Our target is a PqqD family peptide modification chaperone from Terriglobus albidus, shown here as a single chain: MFSAEGGSMSSDSMSPDSMSPDSMTPDSIPQMTPGYRLHPTQDVVLIPEGVLELSGPSRDILLEVDGRRTVREIVHNLAAKYEGADENEMLDDVVALLGRLAERGVLQG
The binder is a nanobody, a single antibody domain, and we begin from this sequence: EVQLVESGGGLVQPGGSLRLSCVGSGRHILLASYGWYRQAPGQEPEFLARITWDGDTDYADSVKGRFTISRDLAKSTVYLQMDYLKPEDTAVYYCNADNRLLGIDAWGQGTQVTVSS

A model of the two together, with the target as the first chain:
């Protein structure tokens, strides 16, 4: 038994790390951190101290972030644009990418 | 983890054509940008072409107009069409998948292309 570690066993082994307040999930509603904004044409986020460089599809995904839609809703719209894309695979991918951006302070939600 | 397997290399005469394929599998492969590189013996690797998840492409000047990168998302496959091949194109060709935010930097084992009479 124990301690809040787990829960129970390792099966719900979302260890203490799963308690992170900034963890991104399909039901999260991401929003750009105040004072941060996406550059109109370049793959960068503008911040008060300068720029943060983006990589991969981060700019295209951030264009969908509006503080109103869940990640699941955003992914549903993105998947409609790309023939052949598996929406469930895309959801896992976008959750991971948005989580990394949140760790970098670009997003809250 | 992302795994990549190239195929389609071989022996071809100068002026000929080949189409290389790179089949990807693993997590997060839809968000990666894919590229082709080549390396001849004793030389540094050379970038050739890249395609992003949204279909934008970029080419090295040395191959622009002769090589065409493309993709098929449903098959998780990226292609390199190589036309008007020259002996200087002889090299091992590698596919790469890249997404720095997700920690993806995957390479295949390469496929040999030999342009010779």
């Amino acid at each position: 038994m124990f301690s809040a570690e787990g829960g129970s066993m390792s099966s719900d082994s979302m260890s203490p790390d799963s308690m992170s307040p900034d963890s991104m999930t399909p039901d999260s509603i991401p929003q750009m951190t105040p004072g941060y904004r996406l550059h109109p044409t370049q793959d960068v986020v503008l911040i008060p101290e300068g720029v943060l460089e983006l990589s991969g599809p981060s700019r295209d995904i951030l264009l969908e972030v509006d503080g109103r839609r869940t990640v699941r809703e955003i992914v549903h719209n993105l998947a409609a644009k790309y023939e052949g894309a598996d929406e469930n695979e895309m959801l896992d991918d976008v959750v991971a990418l948005l989580g990394r951006l949140a760790e970098r302070g670009v997003l809250q939600g | 983890e992302v795994q990549l397997v190239e195929s389609g290399g071989g022996l071809v005469q100068p002026g000929g054509s080949l189409r290389l394929s790179c089949v990807g599998s693993g997590r997060h492969i839809l968000l990666a940008s894919y590229g082709w590189y080549r390396q001849a013996p004793g030389q540094e690797p050379e970038f050739l072409a890249r395609i992003t998840w949204d279909g934008d492409t970029d080419y090295a000047d040395s191959v622009k107009g002769r090589f065409t990168i493309s993709r098929d998302l449903a098959k998780s496959t990226v292609y390199l069409q190589m036309d008007y091949l020259k002996p200087e194109d002889t090299a091992v060709y590698y596919c790469n998948a890249d997404n720095r935010l997700l920690g993806i930097d995957a390479w295949g084992q390469g496929t040999q292309v030999t342009v010779s009479s």

Residues are numbered straight along each chain, not by an antibody scheme. The structures and the binding effects I describe are all computed; nothing here has been measured.

The site on the target combines a stretch around Ser55 to Ile61, a loop from Tyr82 to Asp86, and helical residues between Glu89 and Arg104. It is a mixed surface. Pro57, Ile61, Met90, Val94, Ala96, Leu97 and Leu101 offer nonpolar contact; Asp60, Glu89 and Asp93 are acidic; Arg100 and Arg104 are basic. The nanobody meets it with three loops: CDR1 through residues 28 to 31, CDR2 through Trp53 and its neighbors, and CDR3 through residues 99 to 102.

We start in CDR2, with serine in place of Asp54. This mutant is predicted to bind better, and it becomes the parent sequence. The binder's Asp54 sits against target Tyr82 and close to target Asp60, which carries the same negative charge. Ser54 makes only slight contact with either residue, so the likely benefit is relief from repulsion rather than a new bond.

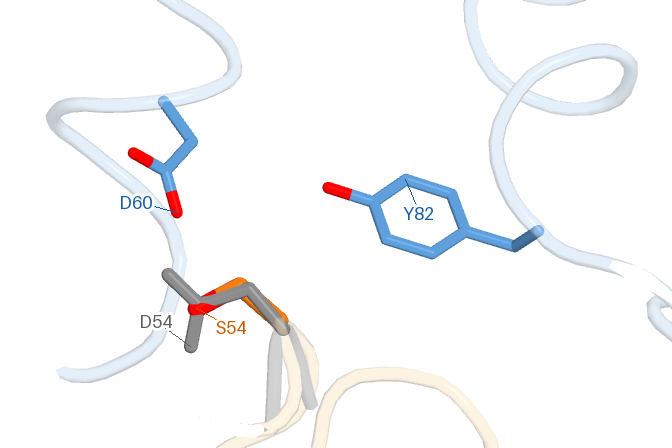
Serine in place of Asp54 near target Asp60 and Tyr82, with the old side chain in gray, the new one in orange and the target's residues in blue. The close-ups each come from a single predicted structure, whose polar contacts are dashed; only those that persist from model to model count as bonds in the text.

Next, in CDR3, comes serine in place of Asn99. The replacement is expected to reduce affinity, so the parent sequence stands. Asn99 makes only light contact with target Ser55 and Pro57, and the model gives no reliable placement for the mutant. The contacts don't explain the loss.

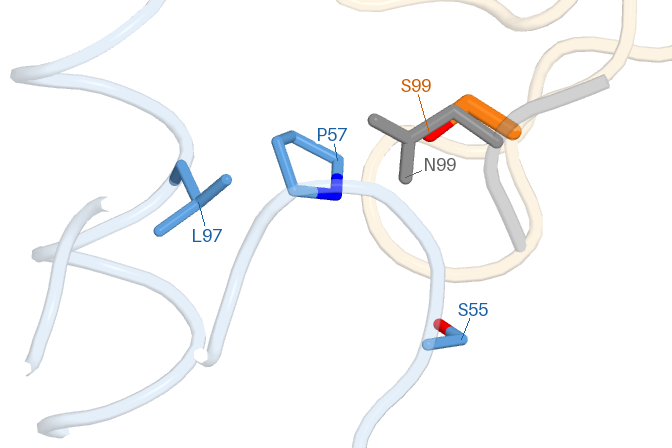
Serine in place of Asn99, near target Ser55, Pro57 and Leu97.

Now glutamate in place of the binder's Leu101, also in CDR3. Predicted affinity is about the same, and the parent sequence is kept. Leu101 packs against target Leu97, Arg100 and Leu101. Glu101 gives up the contact with Leu97 but gains a salt bridge with target Arg104 and hydrogen bonds to Ser55 and Ser58. Perhaps the polar gains roughly repay the lost nonpolar contact.

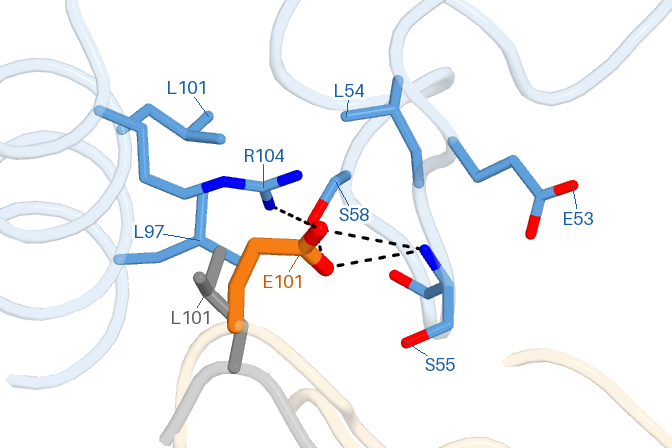
Glutamate in place of the binder's Leu101, near target Ser55, Ser58, Leu97 and Arg104.

A double mutant follows: asparagine in place of Leu30 and arginine in place of the binder's Leu101. It is predicted to bind far worse, and we return to the parent sequence. Leu30, in CDR1, packs on target Met90, while its backbone hydrogen-bonds to Asp93. No dependable pose emerges for the mutant. Arg101 would bring positive charge toward target Arg100 and Arg104, a plausible source of repulsion, but the two replacements can't be separated.

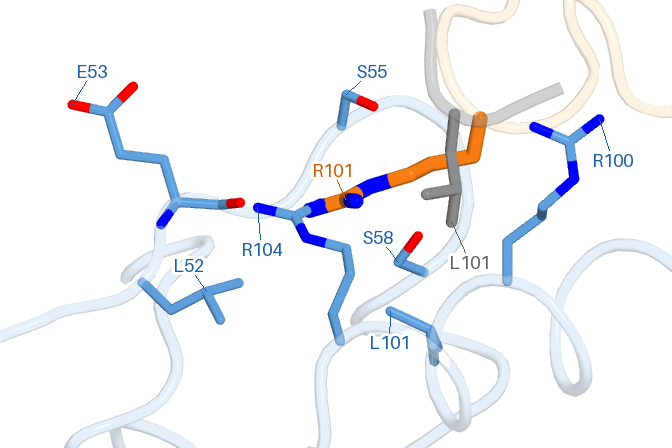
Arginine in place of the binder's Leu101, laid onto the earlier design's pose near target Glu53, Arg100 and Arg104.

Another pair changes the same positions: threonine in place of Leu30 and aspartate in place of the binder's Leu101. The mutant is expected to hold affinity about level, so the parent sequence stays. Thr30 keeps the backbone hydrogen bond to target Asp93 and adds another, while packing on Glu89 instead of Met90. Asp101 forms a salt bridge with target Arg104 and hydrogen bonds with Ser55 and Ser58. Elsewhere, Leu31 loses contact with Pro57, and Ala74 with Gly84. New polar contacts may be offsetting lost packing.

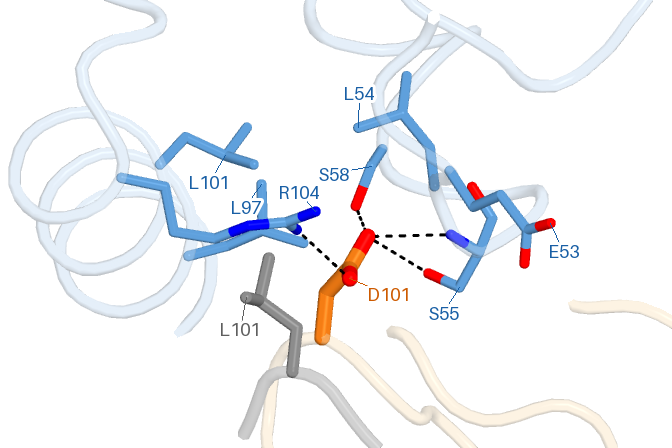
Aspartate in place of the binder's Leu101, near target Ser55, Ser58 and Arg104.

Back to position 99, with arginine in place of Asn99. This mutant is predicted to bind worse and is set aside. The old side chain has little contact to lose, and the new one has no trustworthy placement. Again, the contacts leave the result unexplained.

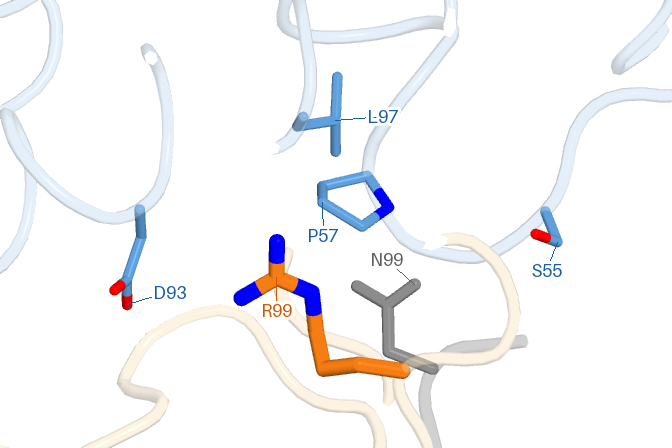
Arginine in place of Asn99, laid onto the earlier design's pose near target Ser55, Pro57 and Asp93.

In CDR1, we try alanine in place of Ile29 together with lysine in place of Leu31. Affinity is expected to fall sharply, and the parent sequence remains. Ile29 only grazes target Glu89 and Asp93. Leu31 is far more engaged, touching Pro57, Ile61, Asp93, Val94 and Leu97. A charged lysine probably suits that largely nonpolar group poorly, even with Asp93 nearby, though the pair hides each replacement's share.

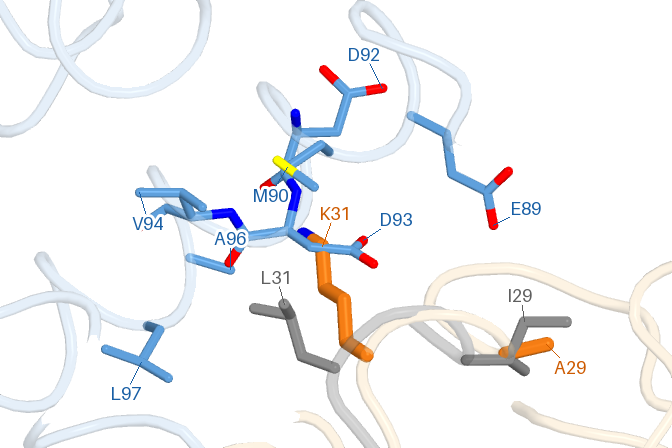
Alanine in place of Ile29 and lysine in place of Leu31, laid onto the earlier design's pose near target Met90, Asp93, Val94 and Leu97.

What about glycine in place of Asn99? It is predicted to bind worse, leaving the parent sequence unchanged. Glycine removes the side chain altogether, but that side chain touches the target only lightly. With no firm pose for the mutant, the cause stays open.

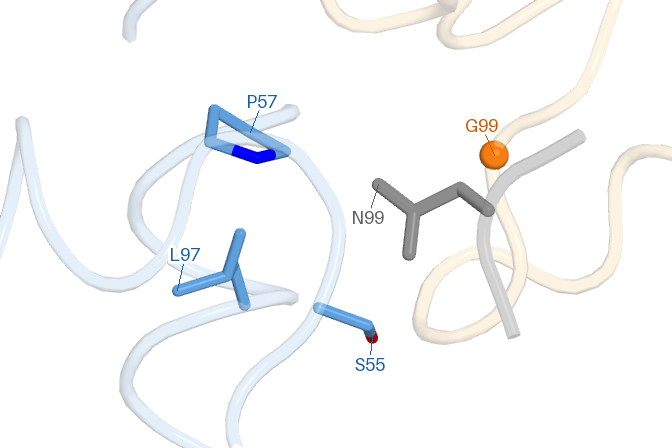
Glycine in place of Asn99, near target Ser55, Pro57 and Leu97.

The next mutant carries lysine in place of Asn99. The predicted loss is large, and the replacement is dropped. As with arginine, positive charge at this position brings no benefit, despite target Asp93 in the neighborhood. The model doesn't place this mutant reliably, so we can't say why it fares so badly.

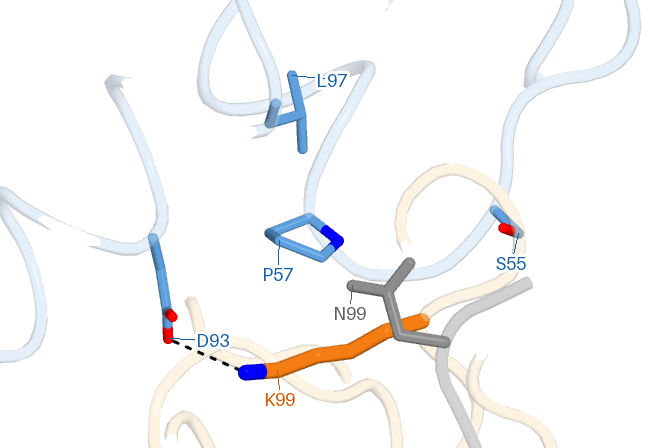
Lysine in place of Asn99, near target Ser55, Pro57, Asp93 and Leu97.

We return to the binder's Leu101, now with tyrosine in its place. This mutant is predicted to bind far worse, and the parent sequence holds. Leucine packs on target Leu97, Arg100 and Leu101. Tyrosine is bulkier and cannot supply the negative charge that glutamate and aspartate offer Arg104. Its size may be the problem, but there is no settled pose to confirm that.

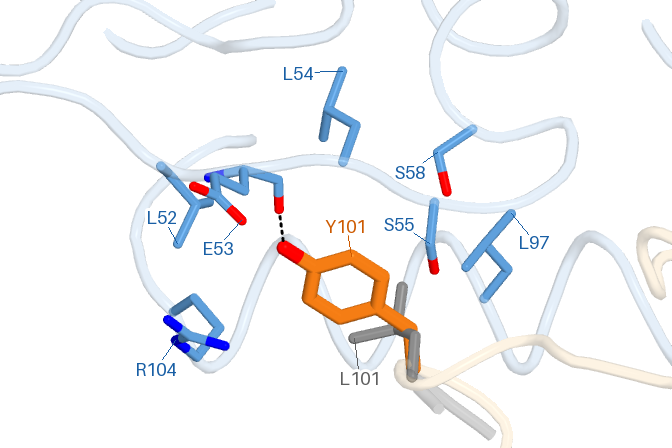
Tyrosine in place of the binder's Leu101, near target Leu54, Ser55, Leu97 and Arg104.

Another double mutant has glutamine in place of Trp53 and methionine in place of Asn99. Affinity is expected to drop heavily, so neither replacement is carried forward. Trp53 packs on target Pro57, Asp60, Ile61 and Tyr82 and hydrogen-bonds to Asp60. Glutamine lacks the broad aromatic surface, which plausibly matters here, but the change at position 99 may contribute too.

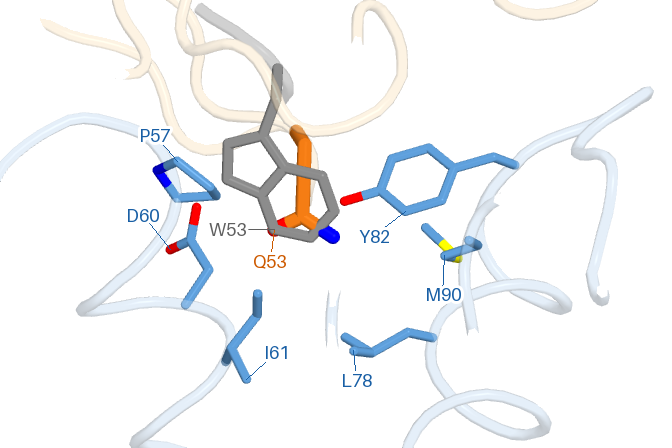
Glutamine in place of Trp53, near target Pro57, Asp60, Ile61 and Tyr82.

Now glycine in place of His28, in CDR1, along with glutamate in place of the binder's Leu101. The pair is predicted to bind far better and becomes the new parent sequence, with Ser54 retained. Gly28 keeps the backbone hydrogen bond to target Asp93 but loses histidine's side-chain contacts with Asp93 and Ala96. Glu101 forms a salt bridge with target Arg104. Since glutamate alone leaves predicted affinity about level, the gain depends on glycine, either by itself or in combination. The contacts don't show why losing histidine would help.

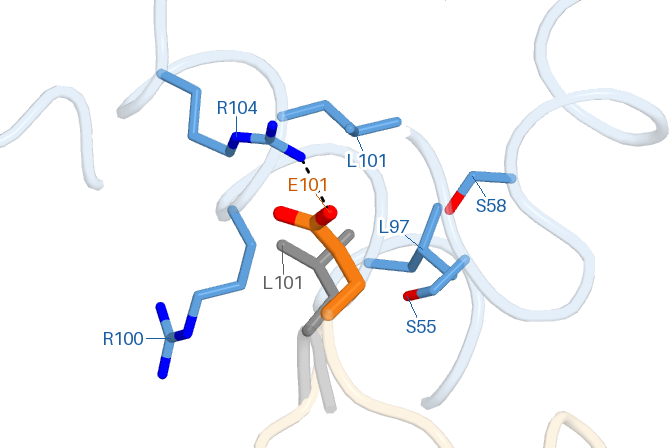
Glutamate in place of the binder's Leu101 in the double mutant, near target Ser55, Arg100 and Arg104.

From this parent, we place arginine in place of Leu30 and glutamate in place of Leu31. The mutant is predicted to bind far worse and goes no further. Leu30 packs on target Glu89 and Met90; Leu31 lies among Pro57, Ile61, Asp93, Val94 and Leu97. A negative charge at position 31 probably sits badly beside Asp93 and those nonpolar residues. Still, the two replacements came together.

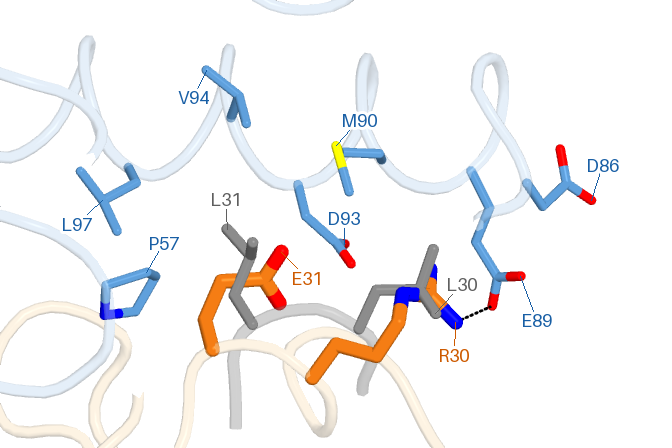
Arginine in place of Leu30 and glutamate in place of Leu31, near target Glu89, Met90, Asp93 and Leu97.

Serine in place of Asp56, in CDR2, comes next. Predicted affinity barely moves, and the parent sequence stays. Neither side chain has a lasting contact with the target, which fits the flat result.

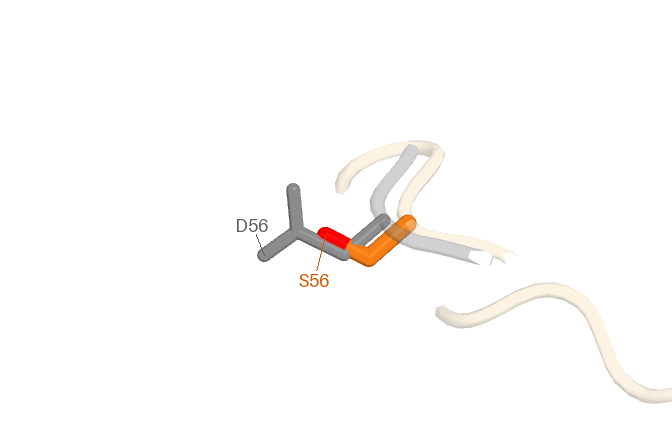
Serine in place of Asp56, with no target residue close enough to be drawn.

Then tyrosine in place of Leu102, in CDR3. It is expected to reduce affinity greatly, so the parent sequence is kept. Leu102 packs on target Ala96 and Leu97. Tyr102 keeps those contacts and even gains a hydrogen bond to Asp93, yet Leu30 loses its backbone hydrogen bond to that same aspartate. More local contacts clearly don't guarantee a better prediction, and the size of this loss isn't fully explained.

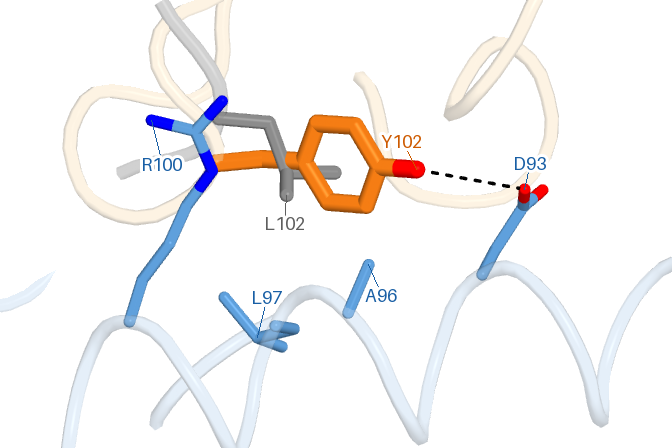
Tyrosine in place of Leu102, near target Asp93, Ala96, Leu97 and Arg100.

The last mutant joins phenylalanine in place of Leu30 to arginine in place of Asn99. It is predicted to bind about as well as the parent sequence, which is therefore retained. Phe30 packs on target Ala85, Glu89, Met90 and Asp93, while Arg99 forms a salt bridge with Asp93. Meanwhile, the backbone hydrogen bonds from positions 28 and 30 to Asp93 disappear. Gains and losses may cancel.

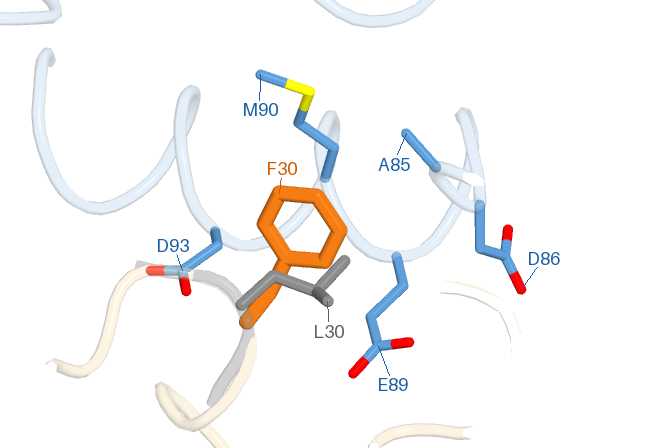
Phenylalanine in place of Leu30, near target Ala85, Glu89, Met90 and Asp93.

The best design overall therefore carries Gly28, Ser54 and Glu101, and is predicted to bind far better than the starting nanobody: EVQLVESGGGLVQPGGSLRLSCVGSGRGILLASYGWYRQAPGQEPEFLARITWSGDTDYADSVKGRFTISRDLAKSTVYLQMDYLKPEDTAVYYCNADNRELGIDAWGQGTQVTVSS

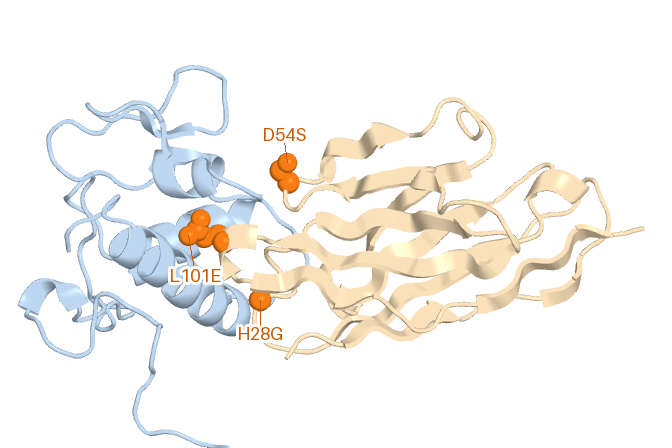
The whole final complex, with the target in pale blue, the binder in pale orange and the side chains that differ from the start as orange spheres.

So what do the predictions favor in a binder for this target? At position 31, they favor a nonpolar side chain among Pro57, Ile61, Val94 and Leu97; both mutants with a charge there do far worse, though each carries a second change. Position 30 looks more tolerant: threonine and phenylalanine appear in mutants that hold level, asparagine and arginine in ones that fall, always with a partner. Leucine at 102 suits Ala96 and Leu97, and tyrosine is a poor substitute. Trp53 appears worth keeping for its broad contact, though its only test is a paired one.

At position 101, an acidic side chain can reach target Arg104. It is tolerated rather than clearly helpful by itself, while tyrosine is best avoided and arginine looks doubtful. Near Asp60, avoid another negative charge: serine at 54 is favored over aspartate. Glycine at 28 is promising, but tested only alongside Glu101. Finally, leave Asn99 alone by default: four single replacements there lower predicted affinity, and arginine holds level only alongside Phe30 in the later parent. Its light contacts don't tell us why.